Designing a minibinder against bacterial acyl-CoA thioesterase 2

Look first at a proline, its ring presented by a surface loop of our target, bacterial acyl-CoA thioesterase 2. Beside it, helices offer a patch of leucines and valines edged with charged residues. We begin with a helical binder of 69 residues.

The target: MSDDSPKTTPETFLRELVAQLDLETLELNLFRGRSRDLGGRSVFGGQVIGQAIVAATRTIEGRMPHSLHAYFLLPGDMNAPIVYEVDRIRDGGSFSARRVQAIQHGRPILSMIASFQVPEDGLEHQVTMPEVPPPESLRSTAELIPQWIAEAGEVHPRILASLKRAEVLEFRPVYPWSPLKPNVTEPRQAIWFRIGQNLPDAPILHRCLLAYASDFNLIGTALRPHGKSWYSPDMVVASLDHALWFHRDLRVDDWLLYSMDSPTSQGARGMTRGQVFDRRGRLVASVAQEGLLRLTDKKA

The starting binder: MELTKEELIKFVMENKDNEEIDQEILKELMKKLFGTTDEQFEEMAKTNSPKEIFRLLVFLVRLNFSIKK

Co-folded model of the target and the binder:
């Protein structure tokens, strides 16, 4: 079997990371990013979120992002670059706000507002990290994929290509669940993830990479109680919005636990929530996302 | 001679298209700008060329420091 797709290896890791997030400056407040084919029918939402927060960050001095809120407006075209237009809404004494429009073909595909804060100490508390097996005791998604393919039997070539595409993130699901043969389970999941190489001590880089990573797996949580996945032929699945709050310093090159649940589906939508913990049990981020979960006649 | 952080940033941006940057210079830049230890740099250098590490450095400089036009 010939595989012409590029793969992320130790030797191509940094090139792929930079290619996914770095932006060309076109003009003041205007940037351009590459579109990457990650195996979907359109640009991966996490890529657009990651590039959008990079664009906003490029207009900020001395402040770190503490939150972002985005709507996905149109599917992204993997064959066209994405233009990021930044509006400097506010620079206050302690907070800055930036609005980012991700644009293709003259239309916004994503609209995001991000907030940045000066360093400030305050009251602290957090919820307890869930008790789960450590990542060293778990199989990676990459190790599980051959088993999932075998169990499913016949797999559409496009889906097969998507499953084999290399990724800079390593995932180790606590509760493995095959998107090729999804069974009905609780609307909860947890997954350990990391970037597989050491990265520089640049906190803003780690936050931008977490923003990219936060869109992986999340909406699938709302599909679990229905025995459906994003590969089910009778499902149209698309993220509608995304909210992310950064709480504490984090590193994506060490293991992070993404603990997710789905409180409800209705009206062809599903709501999901996530909490990100480091190995020491610190809550480093919170995530919320609603997606379209439209049941259709099978279209194949 | 010790260069200021601002002078190091200027050097990086003036050389952003350099595909043959000296590895010892790159190691010092990563250390002074981002605190990369010698061990961390050597681990990156085992599997990444100086060109690829420098592209990451340029990206990080753009991301972490306001670059005025």
């Amino acid at each position: 079997m010939s595989d012409d797709s590029p793969k992320t290896t130790p030797e191509t890791f940094l090139r792929e990371l930079v290619a996914q997030l770095d932006l060309e400056t076109l003009e003041l407040n205007l940037f351009r990013g590459r579109s990457r084919d990650l195996g979907g029918r359109s640009v991966f939402g996490g890529q657009v979120i990651g590039q959008a927060i990079v664009a906003a960050t490029r207009t900020i001095e001395g402040r770190m992002p503490h939150s972002l809120h985005a709507y996905f407006l149109l599917p992204g075209d993997m064959n066209a670059p994405i233009v990021y237009e930044v509006d400097r809404i506010r620079d206050g004494g302690s907070f800055s706000a930036r609005r980012v429009q991700a644009i293709q073909h003259g239309r916004p595909i994503l609209s995001m507002i991000a907030s940045f804060q000066v360093p400030e100490d305050g009251l602290e508390h957090q919820v307890t990290m869930p008790e789960v097996p450590p990542p060293e005791s778990l199989r990676s998604t990459a190790e599980l994929i051959p088993q999932w393919i075998a169990e499913a039997g016949e797999v559409h070539p496009r889906i097969l290509a998507s499953l084999k595409r290399a990724e800079v993130l390593e995932f180790r699901p606590v509760y493995p669940w095959s998107p090729l043969k999804p069974n009905v389970t609780e609307p909860r999941q947890a997954i350990w993830f990391r970037i597989g190489q050491n990265l520089p001590d640049a906190p803003i880089l780690h936050r931008c990479l977490l923003a990219y990573a936060s869109d992986f797996n999340l909406i699938g949580t709302a599909l679990r109680p229905h025995g459906k996945s994003w590969y089910s032929p009778d499902m149209v699945v698309a993220s509608l919005d995304h909210a992310l709050w950064f709480h504490r310093d984090l590193r994506v090159d060490d293991w992070l636990l993404y603990s997710m649940d789905s409180p409800t589906s209705q009206g062809a939508r599903g709501m999901t929530r996530g909490q990100v913990f480091d190995r020491r049990g610190r809550l480093v981020a919170s995530v919320a996302q609603e997606g379209l979960l439209r049941l259709t006649d099978k279209k194949a | 001679m010790e260069l200021t952080k601002e002078e190091l940033i200027k050097f990086v941006m003036e050389n952003k298209d350099n595909e043959e940057i000296d590895q010892e210079i790159l190691k010092e830049l990563m250390k002074k700008l981002f605190g990369t230890t010698d061990e961390q740099f050597e681990e990156m250098a085992k599997t990444n060329s100086p060109k690829e590490i420098f592209r990451l450095l340029v990206f990080l400089v753009r991301l972490n420091f306001s670059i005025k036009k």

Every structure here, and every verdict on binding, comes from prediction rather than measurement. Each variant is built on the best design so far, the incumbent, and compared with it.

We start with Arg55Met, in the binder's fourth helix, where the arginine only grazes the target's Val18. Binding is expected to stay level with the incumbent. Methionine brushes Arg15 and Val18 just as lightly, so this position probably contributes little.

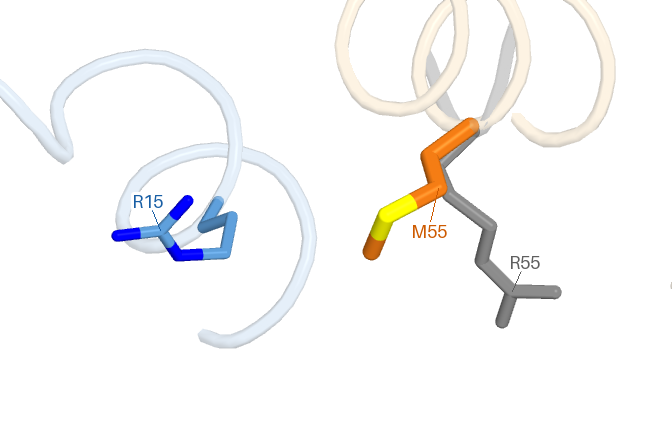
Arg55Met near the target's Arg15, with the old side chain gray, the new one orange and target residues blue. The close-ups each come from a single predicted structure, whose polar contacts are dashed; the text counts only contacts that most of the models share.

On the same helix, Phe59His replaces a ring lying against the target's Leu21, Asp22, Val54 and Leu205. Were the binder to take it on, the predicted result would be a large loss of binding. Histidine keeps only Leu21, adding a hydrogen bond to its backbone. A smaller, polar ring seems a poor cover for this greasy patch.

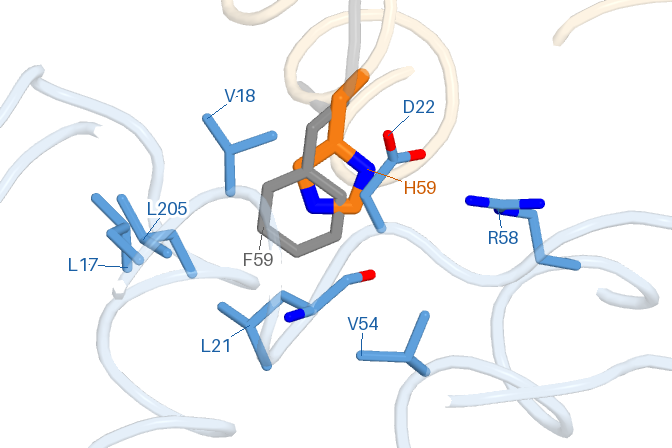
Phe59His among the target's Leu21, Asp22, Val54 and Leu205.

Glu52Lys reverses the charge of a fourth-helix residue that forms a salt bridge with the target's Arg15. In this variant, the modelled association is much weaker than in the incumbent. Lysine finds no lasting partner and the binder shifts, plausibly because repulsion has replaced attraction.

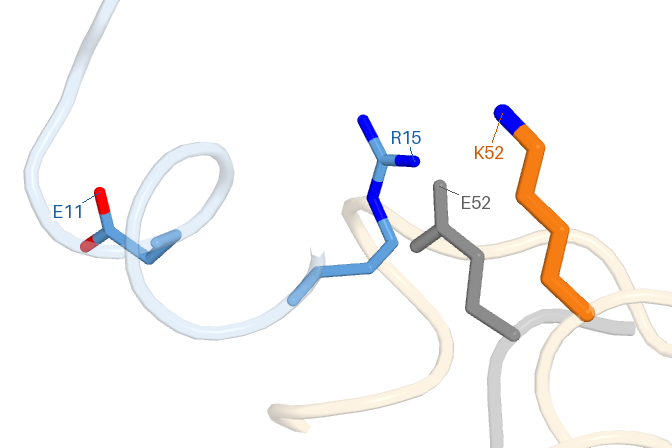
Glu52Lys beside the target's Glu11 and Arg15.

Further along that helix, Leu63Gln alters a leucine nestled among the target's Val54, Thr57, Ile204, Leu205 and Cys208. The substitution is predicted to hurt binding. Glutamine hydrogen-bonds to Arg58 and the Val54 backbone but leaves Ile204, Leu205 and Cys208. Those bonds apparently cannot repay the lost nonpolar packing.

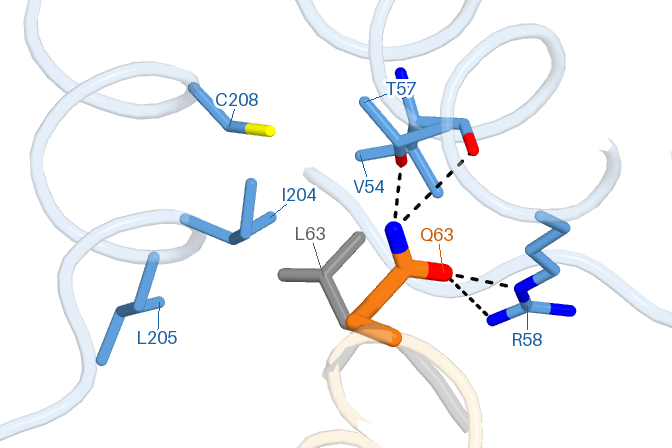
Leu63Gln with the target's Val54, Thr57, Arg58, Ile204, Leu205 and Cys208.

Over in the second helix, Phe34Lys replaces a ring resting on the target's Ala202. This sharply weakens predicted binding. The variant cannot be placed on the target with confidence, so we have no new contacts to read. The ring may support the loop contact, the binder's own fold, or both.

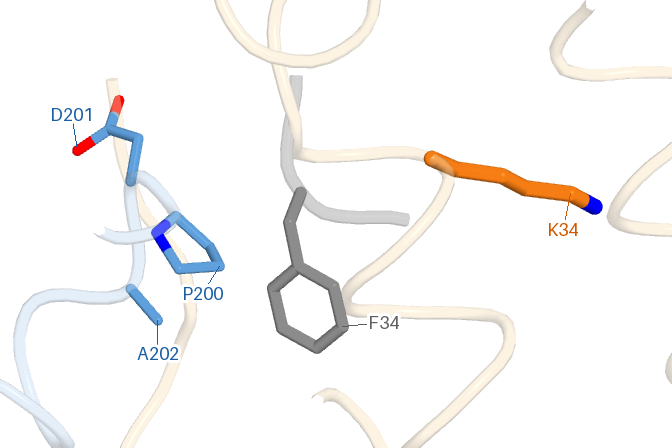
Phe34Lys, overlaid on the earlier design's pose, near the target's Pro200, Asp201 and Ala202.

Glu52Asp shortens the binder's acid that pairs with Arg15. It seems, in the model, to be favorable to binding, and it becomes the incumbent. Aspartate keeps the salt bridge and also presses against the arginine, perhaps because a shorter side chain makes a snugger pair.

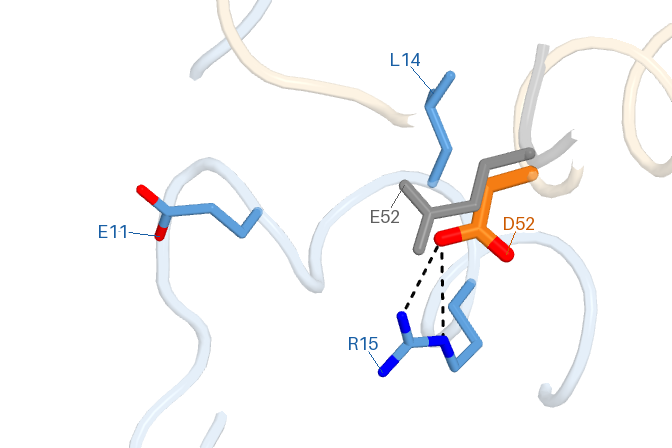
Glu52Asp with the target's Glu11, Leu14 and Arg15.

Asp52Asn takes the charge off that same partner of Arg15 while keeping its size. Binding is expected to decrease relative to the incumbent. Asparagine still touches Arg15 and hydrogen-bonds to the target's Glu11 backbone, but the salt bridge is gone. Together with the lysine result, this suggests the negative charge itself matters. We keep aspartate.

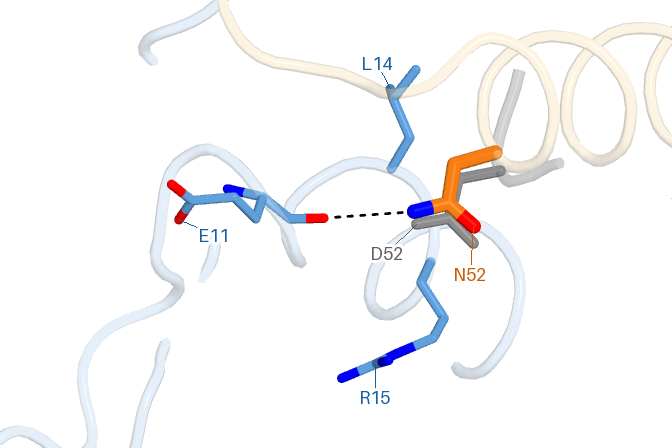
Asp52Asn beside the target's Glu11, Leu14 and Arg15.

In the binder's tail, Ser66Gly removes a side chain that touches and hydrogen-bonds to the target's Glu61. The predicted result is essentially no change in binding. Glycine holds no persistent contact, so that hydrogen bond appears dispensable, perhaps because water can take its place.

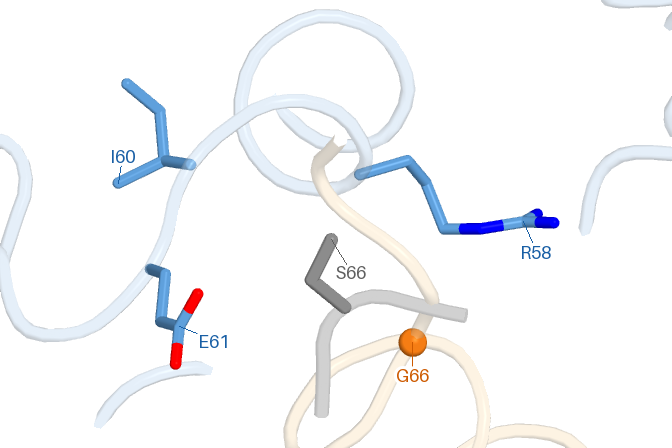
Ser66Gly near the target's Arg58, Ile60 and Glu61.

Ser66Lys swaps the same serine, Glu61's partner, for a positive charge. The modelled association is about as strong as in the incumbent. Lysine leans on Glu61 without forming a salt bridge, a reminder that neighboring opposite charges need not pair. Serine stays.

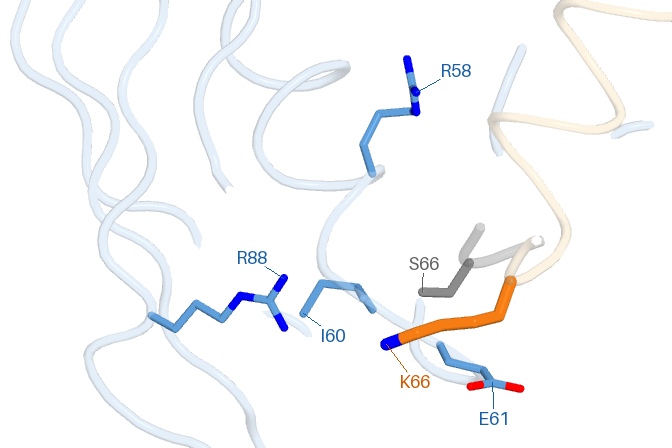
Ser66Lys with the target's Arg58, Glu61 and Arg88.

In the third helix, Thr47Lys replaces a threonine that sits against the target's Pro10. By prediction, it neither helps nor hurts binding. Lysine reaches Gln197 instead, seemingly trading one peripheral contact for another, and we keep threonine.

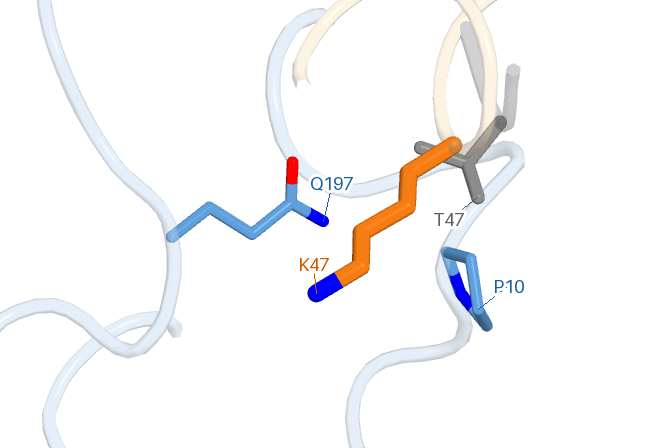
Thr47Lys with the target's Pro10 and Gln197.

At the end of the fourth helix, Asn64Glu changes a residue touching only the target's Ile204. It strengthens predicted binding and joins Asp52 in the incumbent. Glutamate lies along Ala202, Pro203 and Ile204 and hydrogen-bonds to the backbone of Ile204 and Leu205. A target helix begins here, and the free backbone NH groups of a first turn suit a carboxylate, which likely explains the gain.

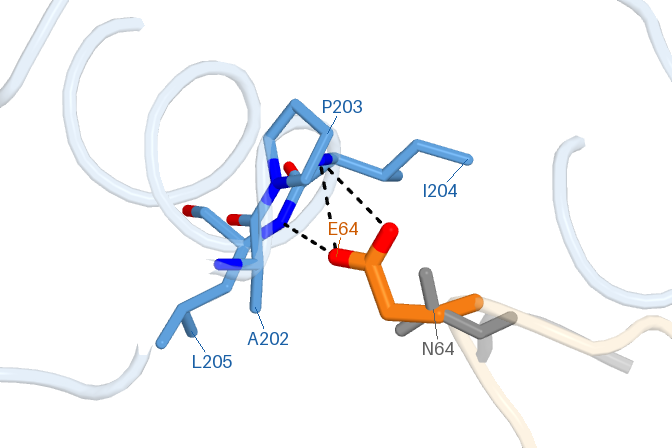
Asn64Glu beside the target's Ala202, Pro203, Ile204 and Leu205.

Leu56Lys puts a charge midway along the fourth helix, where leucine meets the target's Leu14, Val18 and Pro200. It appears unfavorable to binding in the prediction. Lysine makes no stable contact, the binder shifts, and its Met30 and Met44 lose their hold on Pro200. Presumably this nonpolar surface cannot compensate a buried charge.

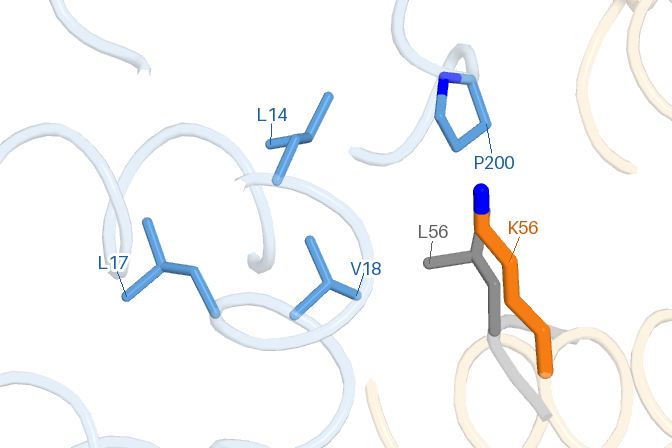
Leu56Lys among the target's Leu14, Leu17, Val18 and Pro200.

Phe34Tyr adds a hydroxyl to the second-helix ring, which by now touches both Pro200 and Ala202 on the target. Binding is expected to stay about level. Tyrosine retains Ala202 but not Pro200. Set beside lysine, it suggests that the aromatic ring is what counts. Phenylalanine stays.

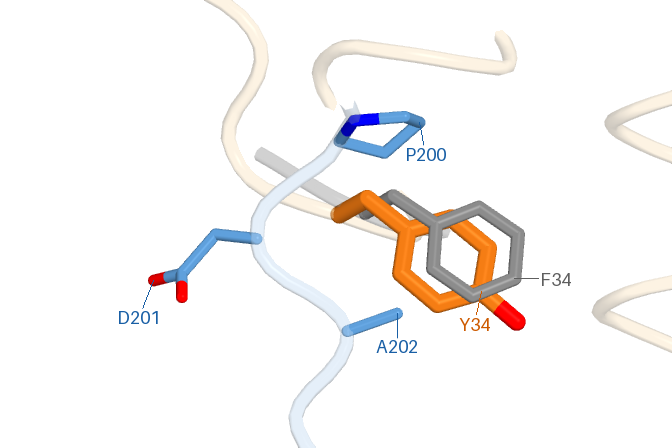
Phe34Tyr near the target's Pro200, Asp201 and Ala202.

Leu56Phe enlarges the binder residue that meets Leu14, Val18 and Pro200. The predicted result is an improvement in binding, and we carry it forward. Phenylalanine keeps those partners and also reaches Leu17 and Leu205, probably filling the nonpolar space more completely. The binder's Phe34 gains a backbone hydrogen bond to the target's Asp201, but so it does with lysine at position 56, making that a doubtful explanation.

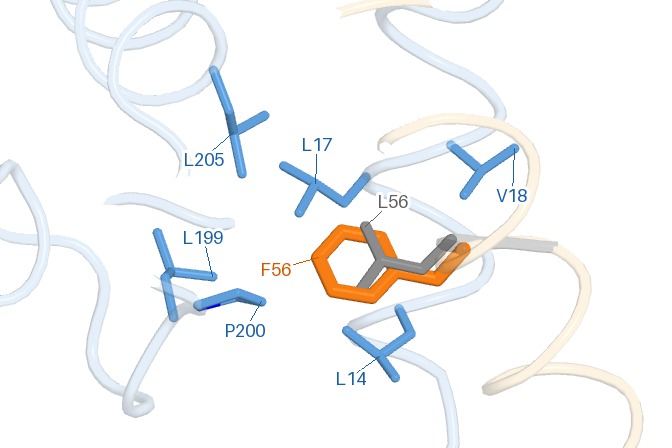
Leu56Phe among the target's Leu14, Leu17, Val18, Pro200 and Leu205.

The best design overall is therefore Glu52Asp + Leu56Phe + Asn64Glu, with a confidently modelled interface and predicted binding far better than at the start.

Its sequence: MELTKEELIKFVMENKDNEEIDQEILKELMKKLFGTTDEQFEEMAKTNSPKDIFRFLVFLVRLEFSIKK

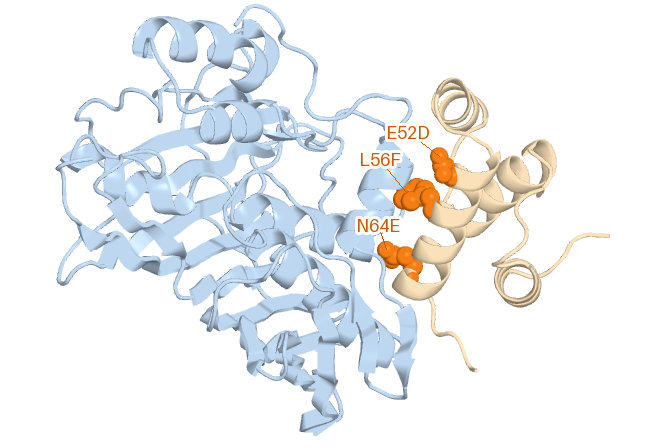
The final complex, with the target pale blue, the binder pale orange, and the side chains from Glu52Asp + Leu56Phe + Asn64Glu as orange spheres.

So what does this target want? The predictions favor a nonpolar face on the binder's fourth helix: phenylalanine at 56 against the target's Leu14, Val18 and Pro200, phenylalanine at 59 against Leu21 and Leu205, and leucine at 63 between Val54 and Ile204. They also favor an aromatic ring at binder position 34, beside the Pro200 loop.

Flanking that face, they favor two acids: a short aspartate at 52 for the target's Arg15, and a glutamate at 64 for the backbone of Ile204 and Leu205. Binder positions 47, 55 and 66 tolerate the substitutions tried. What the predictions warn against is a neutral amide or positive charge at 52, lysine at 34 or 56, and polar replacements at 59 or 63, even ones that bring a new hydrogen bond.